# Mutating a nanobody against a GNAT family N-acetyltransferase

The starting design is a nanobody (VHH) with no reliably modelled position on its target, a GNAT family N-acetyltransferase from Bacillaceae. Every structure and outcome described here is a computational prediction, not a measurement.

Target sequence: MPNLETERLLIMDFFPEYAAAAAEGIEQLKKVFPYDVSDQWPNLDFAEILSFIADSLAKKPKDSKWTGLIIHKNDRILIGEIGCKGGPNEEGIVDIGYGIVPDYRGKGYATEATQEIVSWLFSQSLANMVTADCRHDNIGSQMVLEKAGFEKYKQDEELIFWRIRN

Starting nanobody: EVKLVESGGGLVQPGGSLRLSCAASGSITNFYIMGWYRQTPGKQRDLVADINSDGSTNYGDSVKGRFTISRDNTKNTVYLQMNSLKPEDTAVYYCYGIRWFWKLYWGQGTQVTVSS

Folding the sequences together gives this model.
Amino acid sequence: MPNLETERLLIMDFFPEYAAAAAEGIEQLKKVFPYDVSDQWPNLDFAEILSFIADSLAKKPKDSKWTGLIIHKNDRILIGEIGCKGGPNEEGIVDIGYGIVPDYRGKGYATEATQEIVSWLFSQSLANMVTADCRHDNIGSQMVLEKAGFEKYKQDEELIFWRIRN
Amino acid sequence: EVKLVESGGGLVQPGGSLRLSCAASGSITNFYIMGWYRQTPGKQRDLVADINSDGSTNYGDSVKGRFTISRDNTKNTVYLQMNSLKPEDTAVYYCYGIRWFWKLYWGQGTQVTVSS
């Protein structure tokens, strides 16, 4: 994601250098990262895949544009991630997800980041449709997707599936 | 409930071939990465291969040129074609998938044994 900016956020690429450092440990990332790093980052689920992301980016560095780091501009600190899961498929469908560290939740940052990414994907003609999913018990994510203009289109026992069309 | 189910493992002679399959069951179908790790006793898991939703692939150095990963999006299935098998390929092969909210899923594993 080429350095996208909102009112309160900067969304920057998860470059291979940063992914490699993060996979080694948060203290290694802090040595090379140009902003502060929240002690609550990475979220547990993202932490579990850091080594996979780092390995993938080492072999395909240009894929860094599909995974963004969310920086709080005023606090100058990394507070989360938002990604396009490797970019659009052949039908122009992009699947997205995000995470915000606990101390920054409930302040509209996830909605703000999601709206910016969707706007970028559509304005650049990178996607015809954006999709996401969240658990039935994850009310915060449901509110984020609703506020960002997504509509539910299917569900199963675990997940609700959301879409927004250009 | 998300389940990754591996199949195709077994015993094969050196130089032989096997094809592993991994199917995602349930209504969850949109993994952005699916792939395989392998593990021998007492060692950390090694990347074998993975494939992104856009079809791009990534291979471990020890299997490059011998193994081919592919994906059938209509069946929510990933395949690993393993050719020119060597005794050092003996391991438990684990299917994995990564979905949104950065959720990592593992299969139960399937044994591949390369031995005369």

Numbering is sequential along each chain and follows no antibody scheme. Each trial mutates the template, meaning the best nanobody so far.

## Trial 1: Y32E and R99H

Y32E in CDR1 with R99H in CDR3 ranks lower than the template. An aromatic ring gives way to an acid and a positive charge is largely removed, but neither design is placed firmly enough for contacts to explain the result.

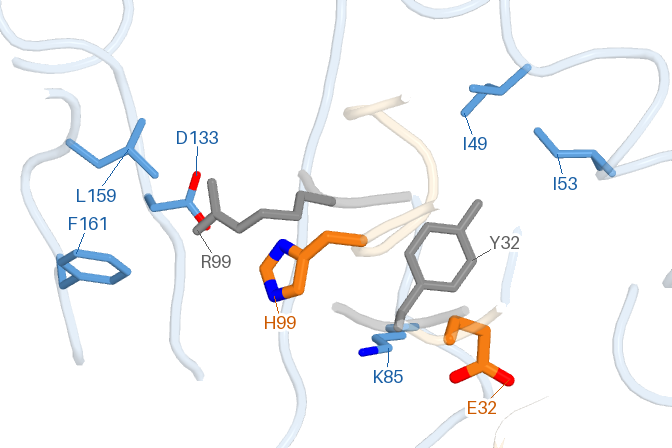
Y32E and R99H with target I49, I53, K85, D133, L159 and F161; old side chains are gray, new ones orange and target residues blue. Throughout, dashed lines are the polar contacts of just the one model drawn; the description keeps to bonds found in a majority of the models.

## Trial 2: Y59W and L104Y

Combining Y59W in CDR2 with L104Y in CDR3 is predicted to be harmful. Both side chains grow, and the nanobody's position remains uncertain.

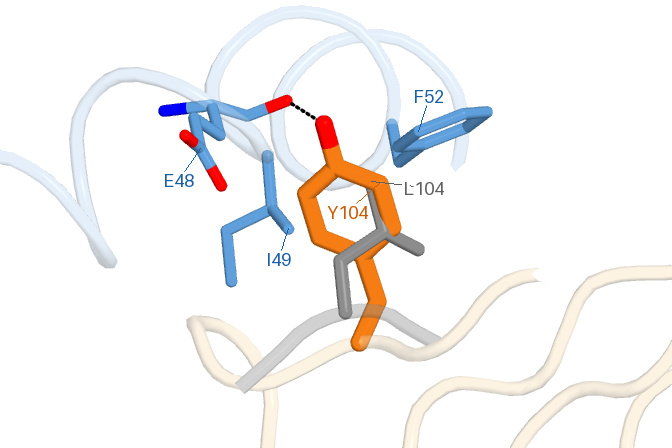
L104Y with target E48, I49 and F52.

## Trial 3: I28L, Y59V and F101H

I28L, Y59V and F101H, one in each CDR, leave the ranking about level. The variant does settle on the target: its H101 hydrogen-bonds to the backbone of target Y98 and D133, while its L28 and V59 graze target D156 and K59, respectively. Histidine offers polar ring atoms that phenylalanine lacks, but without a net gain the template stays.

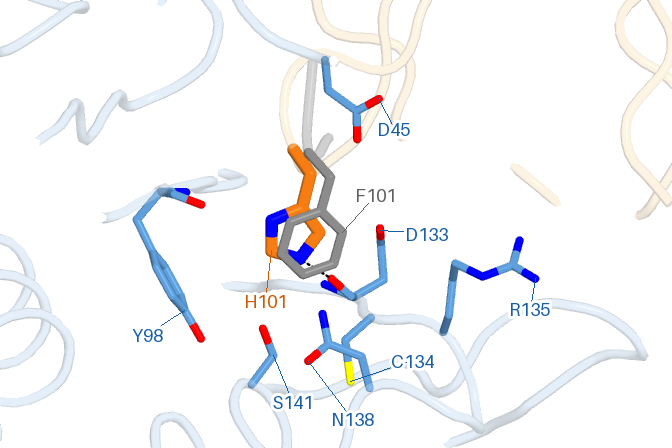
F101H with target residues including Y98, D133 and R135.

## Trial 4: Y59R

On its own, Y59R in CDR2 is predicted to be harmless but no help. The arginine makes no consistent target contact, which may be why its charge matters little. It is not retained.

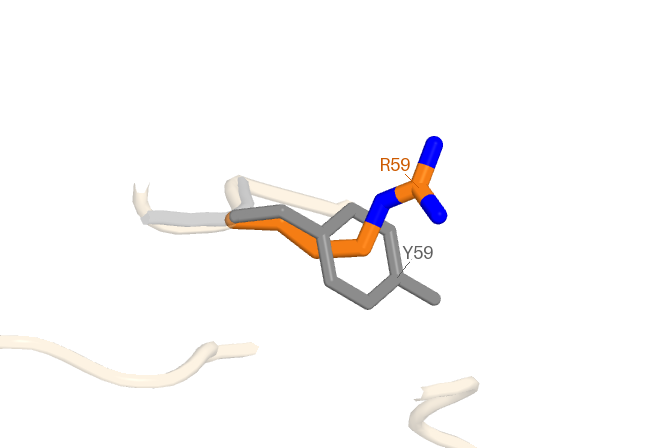
Y59R, with the old binder laid onto the new pose and no target residue close enough to draw.

## Trial 5: R99T and L104W

The CDR3 pair R99T and L104W brings a predicted loss. The loop sheds a charge and gains a bulky ring; without a dependable pose, the cause is unclear.

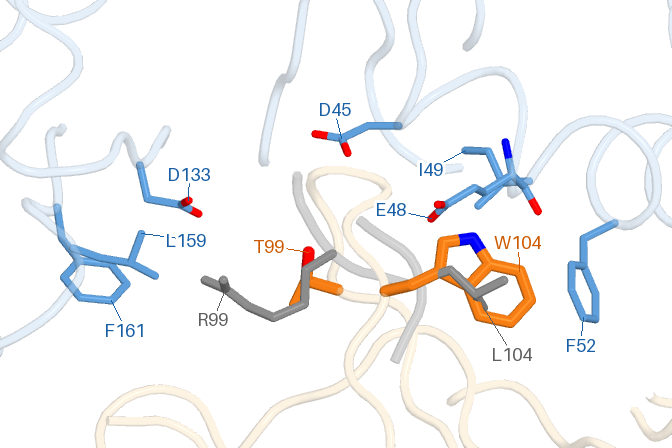
R99T and L104W with target residues including E48, F52, D133 and F161.

## Trial 6: Y96R

For Y96R, at the base of CDR3, the predicted effect is negative. This single mutation shows that tyrosine is favored over arginine here, although neither model supplies trustworthy contacts to say why.

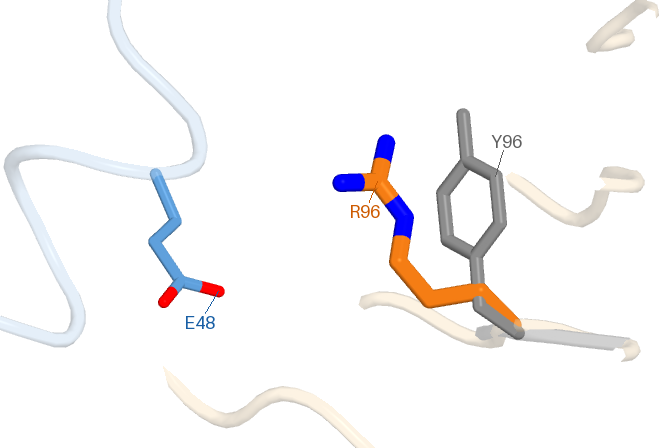
Y96R with target E48, the old binder laid onto the new pose.

## Trial 7: S27H, W100V and L104D

S27H in CDR1, together with W100V and L104D in CDR3, ranks lower. Loss of hydrophobic surface from CDR3 may contribute, but the placement is unresolved.

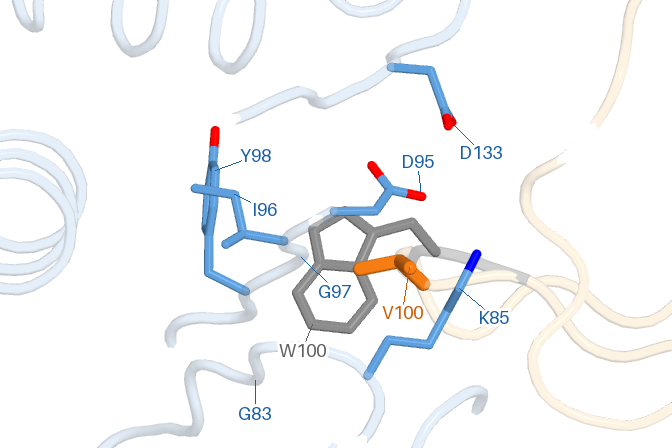
W100V with target residues including G83, K85, D95 and Y98.

## Trial 8: N52G, D54N and R99F

N52G and D54N in CDR2, with R99F in CDR3, are predicted to be harmful. Two charges disappear and glycine adds flexibility, yet no clear interface emerges to explain the loss.

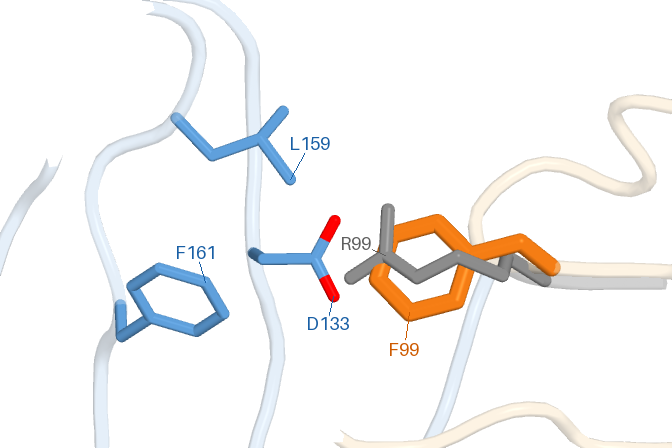
R99F with target D133, L159 and F161.

## Trial 9: R99Q, F101L and W102L

Mutating CDR3 with R99Q, F101L and W102L gives a predicted loss. The loop gives up a cation and two aromatic side chains, whose roles the uncertain models cannot reveal.

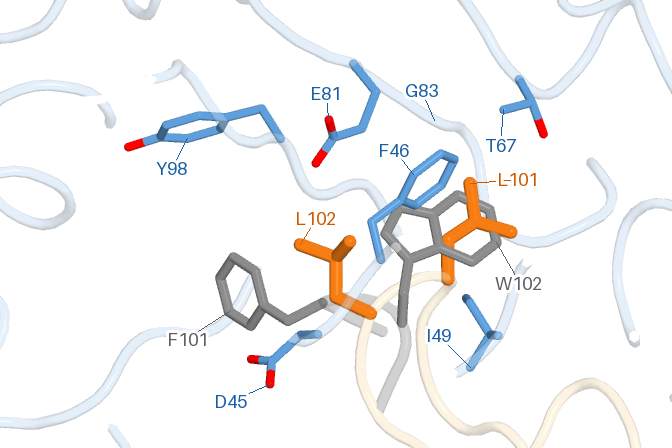
F101L and W102L with target residues including F46, I49 and Y98, the old binder laid onto the new pose.

## Trial 10: S27T, I98V and L104F

S27T in CDR1, with I98V and L104F in CDR3, has a negative predicted effect. Each mutation alters shape more than polarity, and no reliable contacts account for the result.

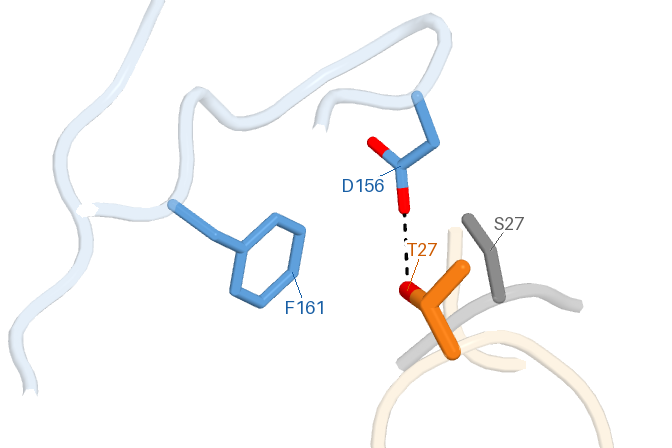
S27T with target D156 and F161.

## Trial 11: N52Q, F101D and L104D

The variant carrying N52Q in CDR2 and F101D and L104D in CDR3 ranks lower. Aspartates are costly to bury in place of hydrophobic residues, though with no settled pose this explanation is conjecture. The starting design remains the template.

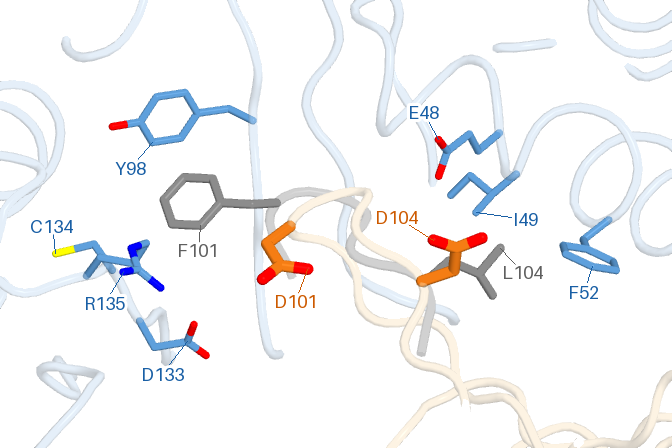
F101D and L104D with target residues including E48, F52, Y98 and D133.

## Trial 12: N52D, S53D and S56D

With N52D, S53D and S56D in CDR2, the modelled interface improves. Where the template had no dependable placement, binder D52 and D56 now form salt bridges with target K60, and D56 also rests against that lysine. Binder D53 pairs with target K85.

An acidic loop plausibly helps position the nanobody by complementing these lysines, although no single aspartate can be credited. All three enter the template.

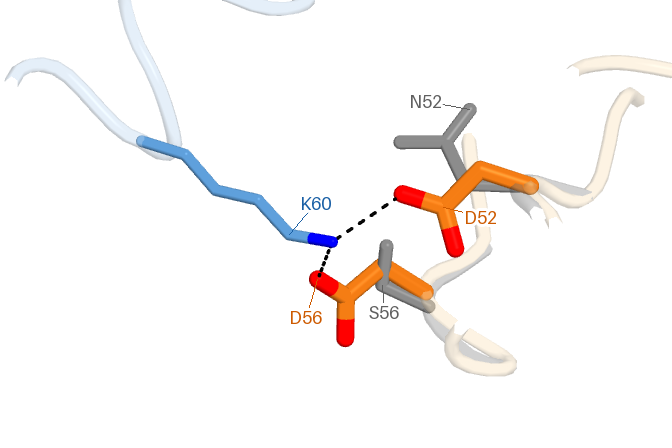
N52D and S56D with target K60, the old binder laid onto the new pose.

## Trial 13: I33L and I98V

I33L in CDR1 and I98V in CDR3 together yield a predicted gain. Binder I33 had no steady partner, whereas L33 lies against target F52. The smaller binder V98 preserves isoleucine's packing with target I49 and F52. A backbone hydrogen bond between binder T57 and target K59 is lost.

Leucine branches farther from the backbone and may reach this hydrophobic helical surface more easily, but its contribution is not isolated. Both mutations are carried forward.

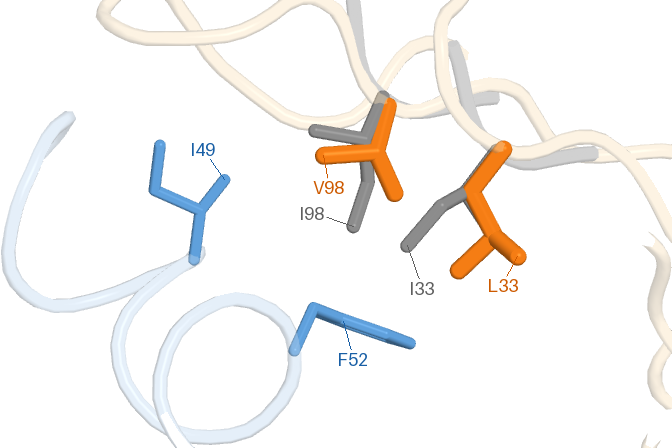
I33L and I98V with target I49 and F52.

## Trial 14: S27W, L33H and W100F

S27W and L33H in CDR1, with W100F in CDR3, are predicted to be roughly neutral. Binder S27 hydrogen-bonds to target D156 and touches target F161; W27 loses the bond but packs against both, plus target K154. Binder H33 keeps the contact with target F52. Binder F100 retains target I53 and K85 as partners while exchanging C84 for S56.

Elsewhere, binder N30 gains a hydrogen bond to target D95, and binder D52 and D56 gain salt bridges to target K59. Gains and losses may cancel, and the template is unchanged.

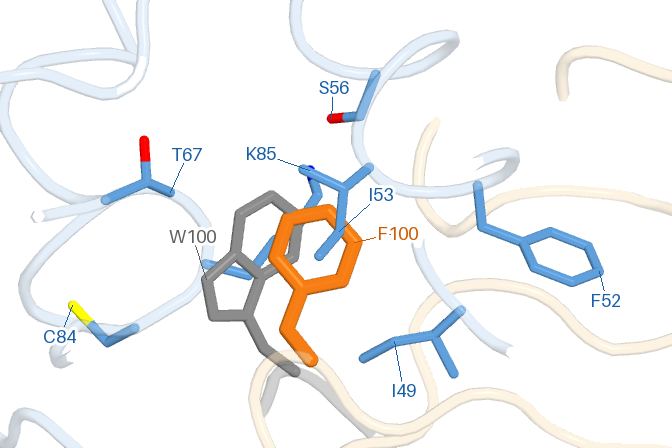
W100F with target residues including I53, S56, C84 and K85.

## Trial 15: W102K

W102K in CDR3 produces a large predicted gain. The tryptophan offered a hydrogen bond to target D133. Lysine instead forms salt bridges with target D95 and D133, hydrogen-bonds to the backbone of target I96 and lies against target G97. A slender, flexible cation probably suits these acidic strands much better than a neutral ring.

Farther away, binder E1 gains a salt bridge to target R135 and escapes the like charge of target E157, while losing a backbone hydrogen bond to target D156. Binder N30 gains a hydrogen bond to target D95, binder W100 reaches target S56, and binder I28 leaves target F161. These shifts may contribute, but all follow from one mutation, which is kept.

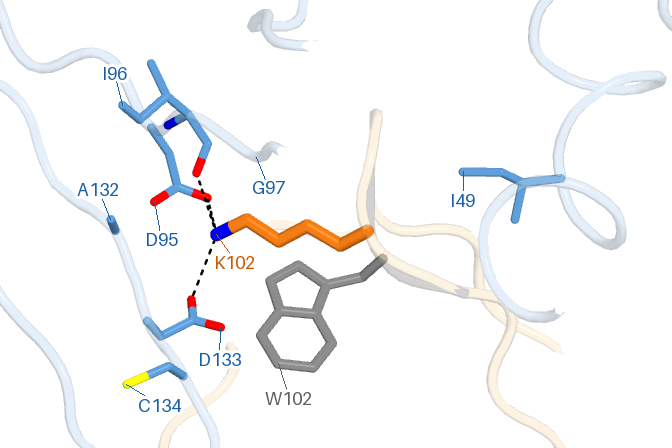
W102K with target residues including D95, I96, G97 and D133.

## The resulting design

The best design carries I33L, N52D, S53D, S56D, I98V and W102K. It ranks far higher than the start, and its interface is predicted with confidence.

Final nanobody: EVKLVESGGGLVQPGGSLRLSCAASGSITNFYLMGWYRQTPGKQRDLVADIDDDGDTNYGDSVKGRFTISRDNTKNTVYLQMNSLKPEDTAVYYCYGVRWFKKLYWGQGTQVTVSS

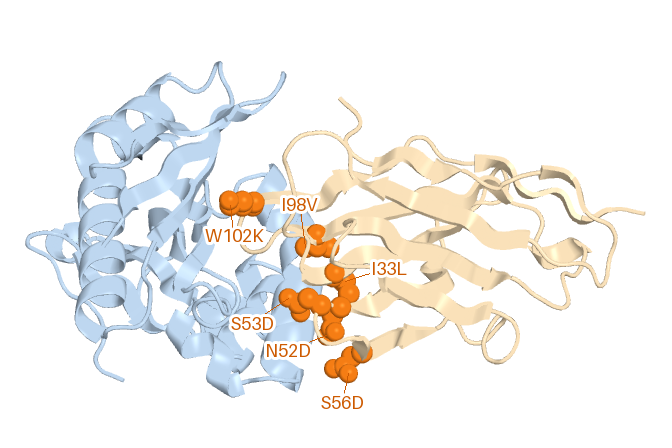
The final complex, with the target pale blue, the binder pale orange and side chains that differ from the start as orange spheres.

## What the target wants from a binder

The predictions most clearly favor lysine at binder position 102, which joins binder R99 in pairing with target D95 and D133. They also favor an acidic CDR2 facing target K60. In the final model those salt bridges come from binder D52 and D54, so the loop's charge may matter more than any particular pairing.

Hydrophobic side chains carry much of the remaining interface. Binder L33, Y96, V98 and L104 gather around target F52. Binder W100 and F101 pack between the target's helical residues, including I53, and its strands, including T67. There is some latitude, since L33H, W100F and F101H each occur in a combination that ranks about level.

The predictions argue against Y96R, and more tentatively against aliphatic or acidic replacements for the rings at binder positions 100 and 101. Every variant replacing binder R99 or L104 also ranks lower. Those mutations always accompany others, so keeping the arginine and leucine is a prudent inference rather than a demonstrated requirement.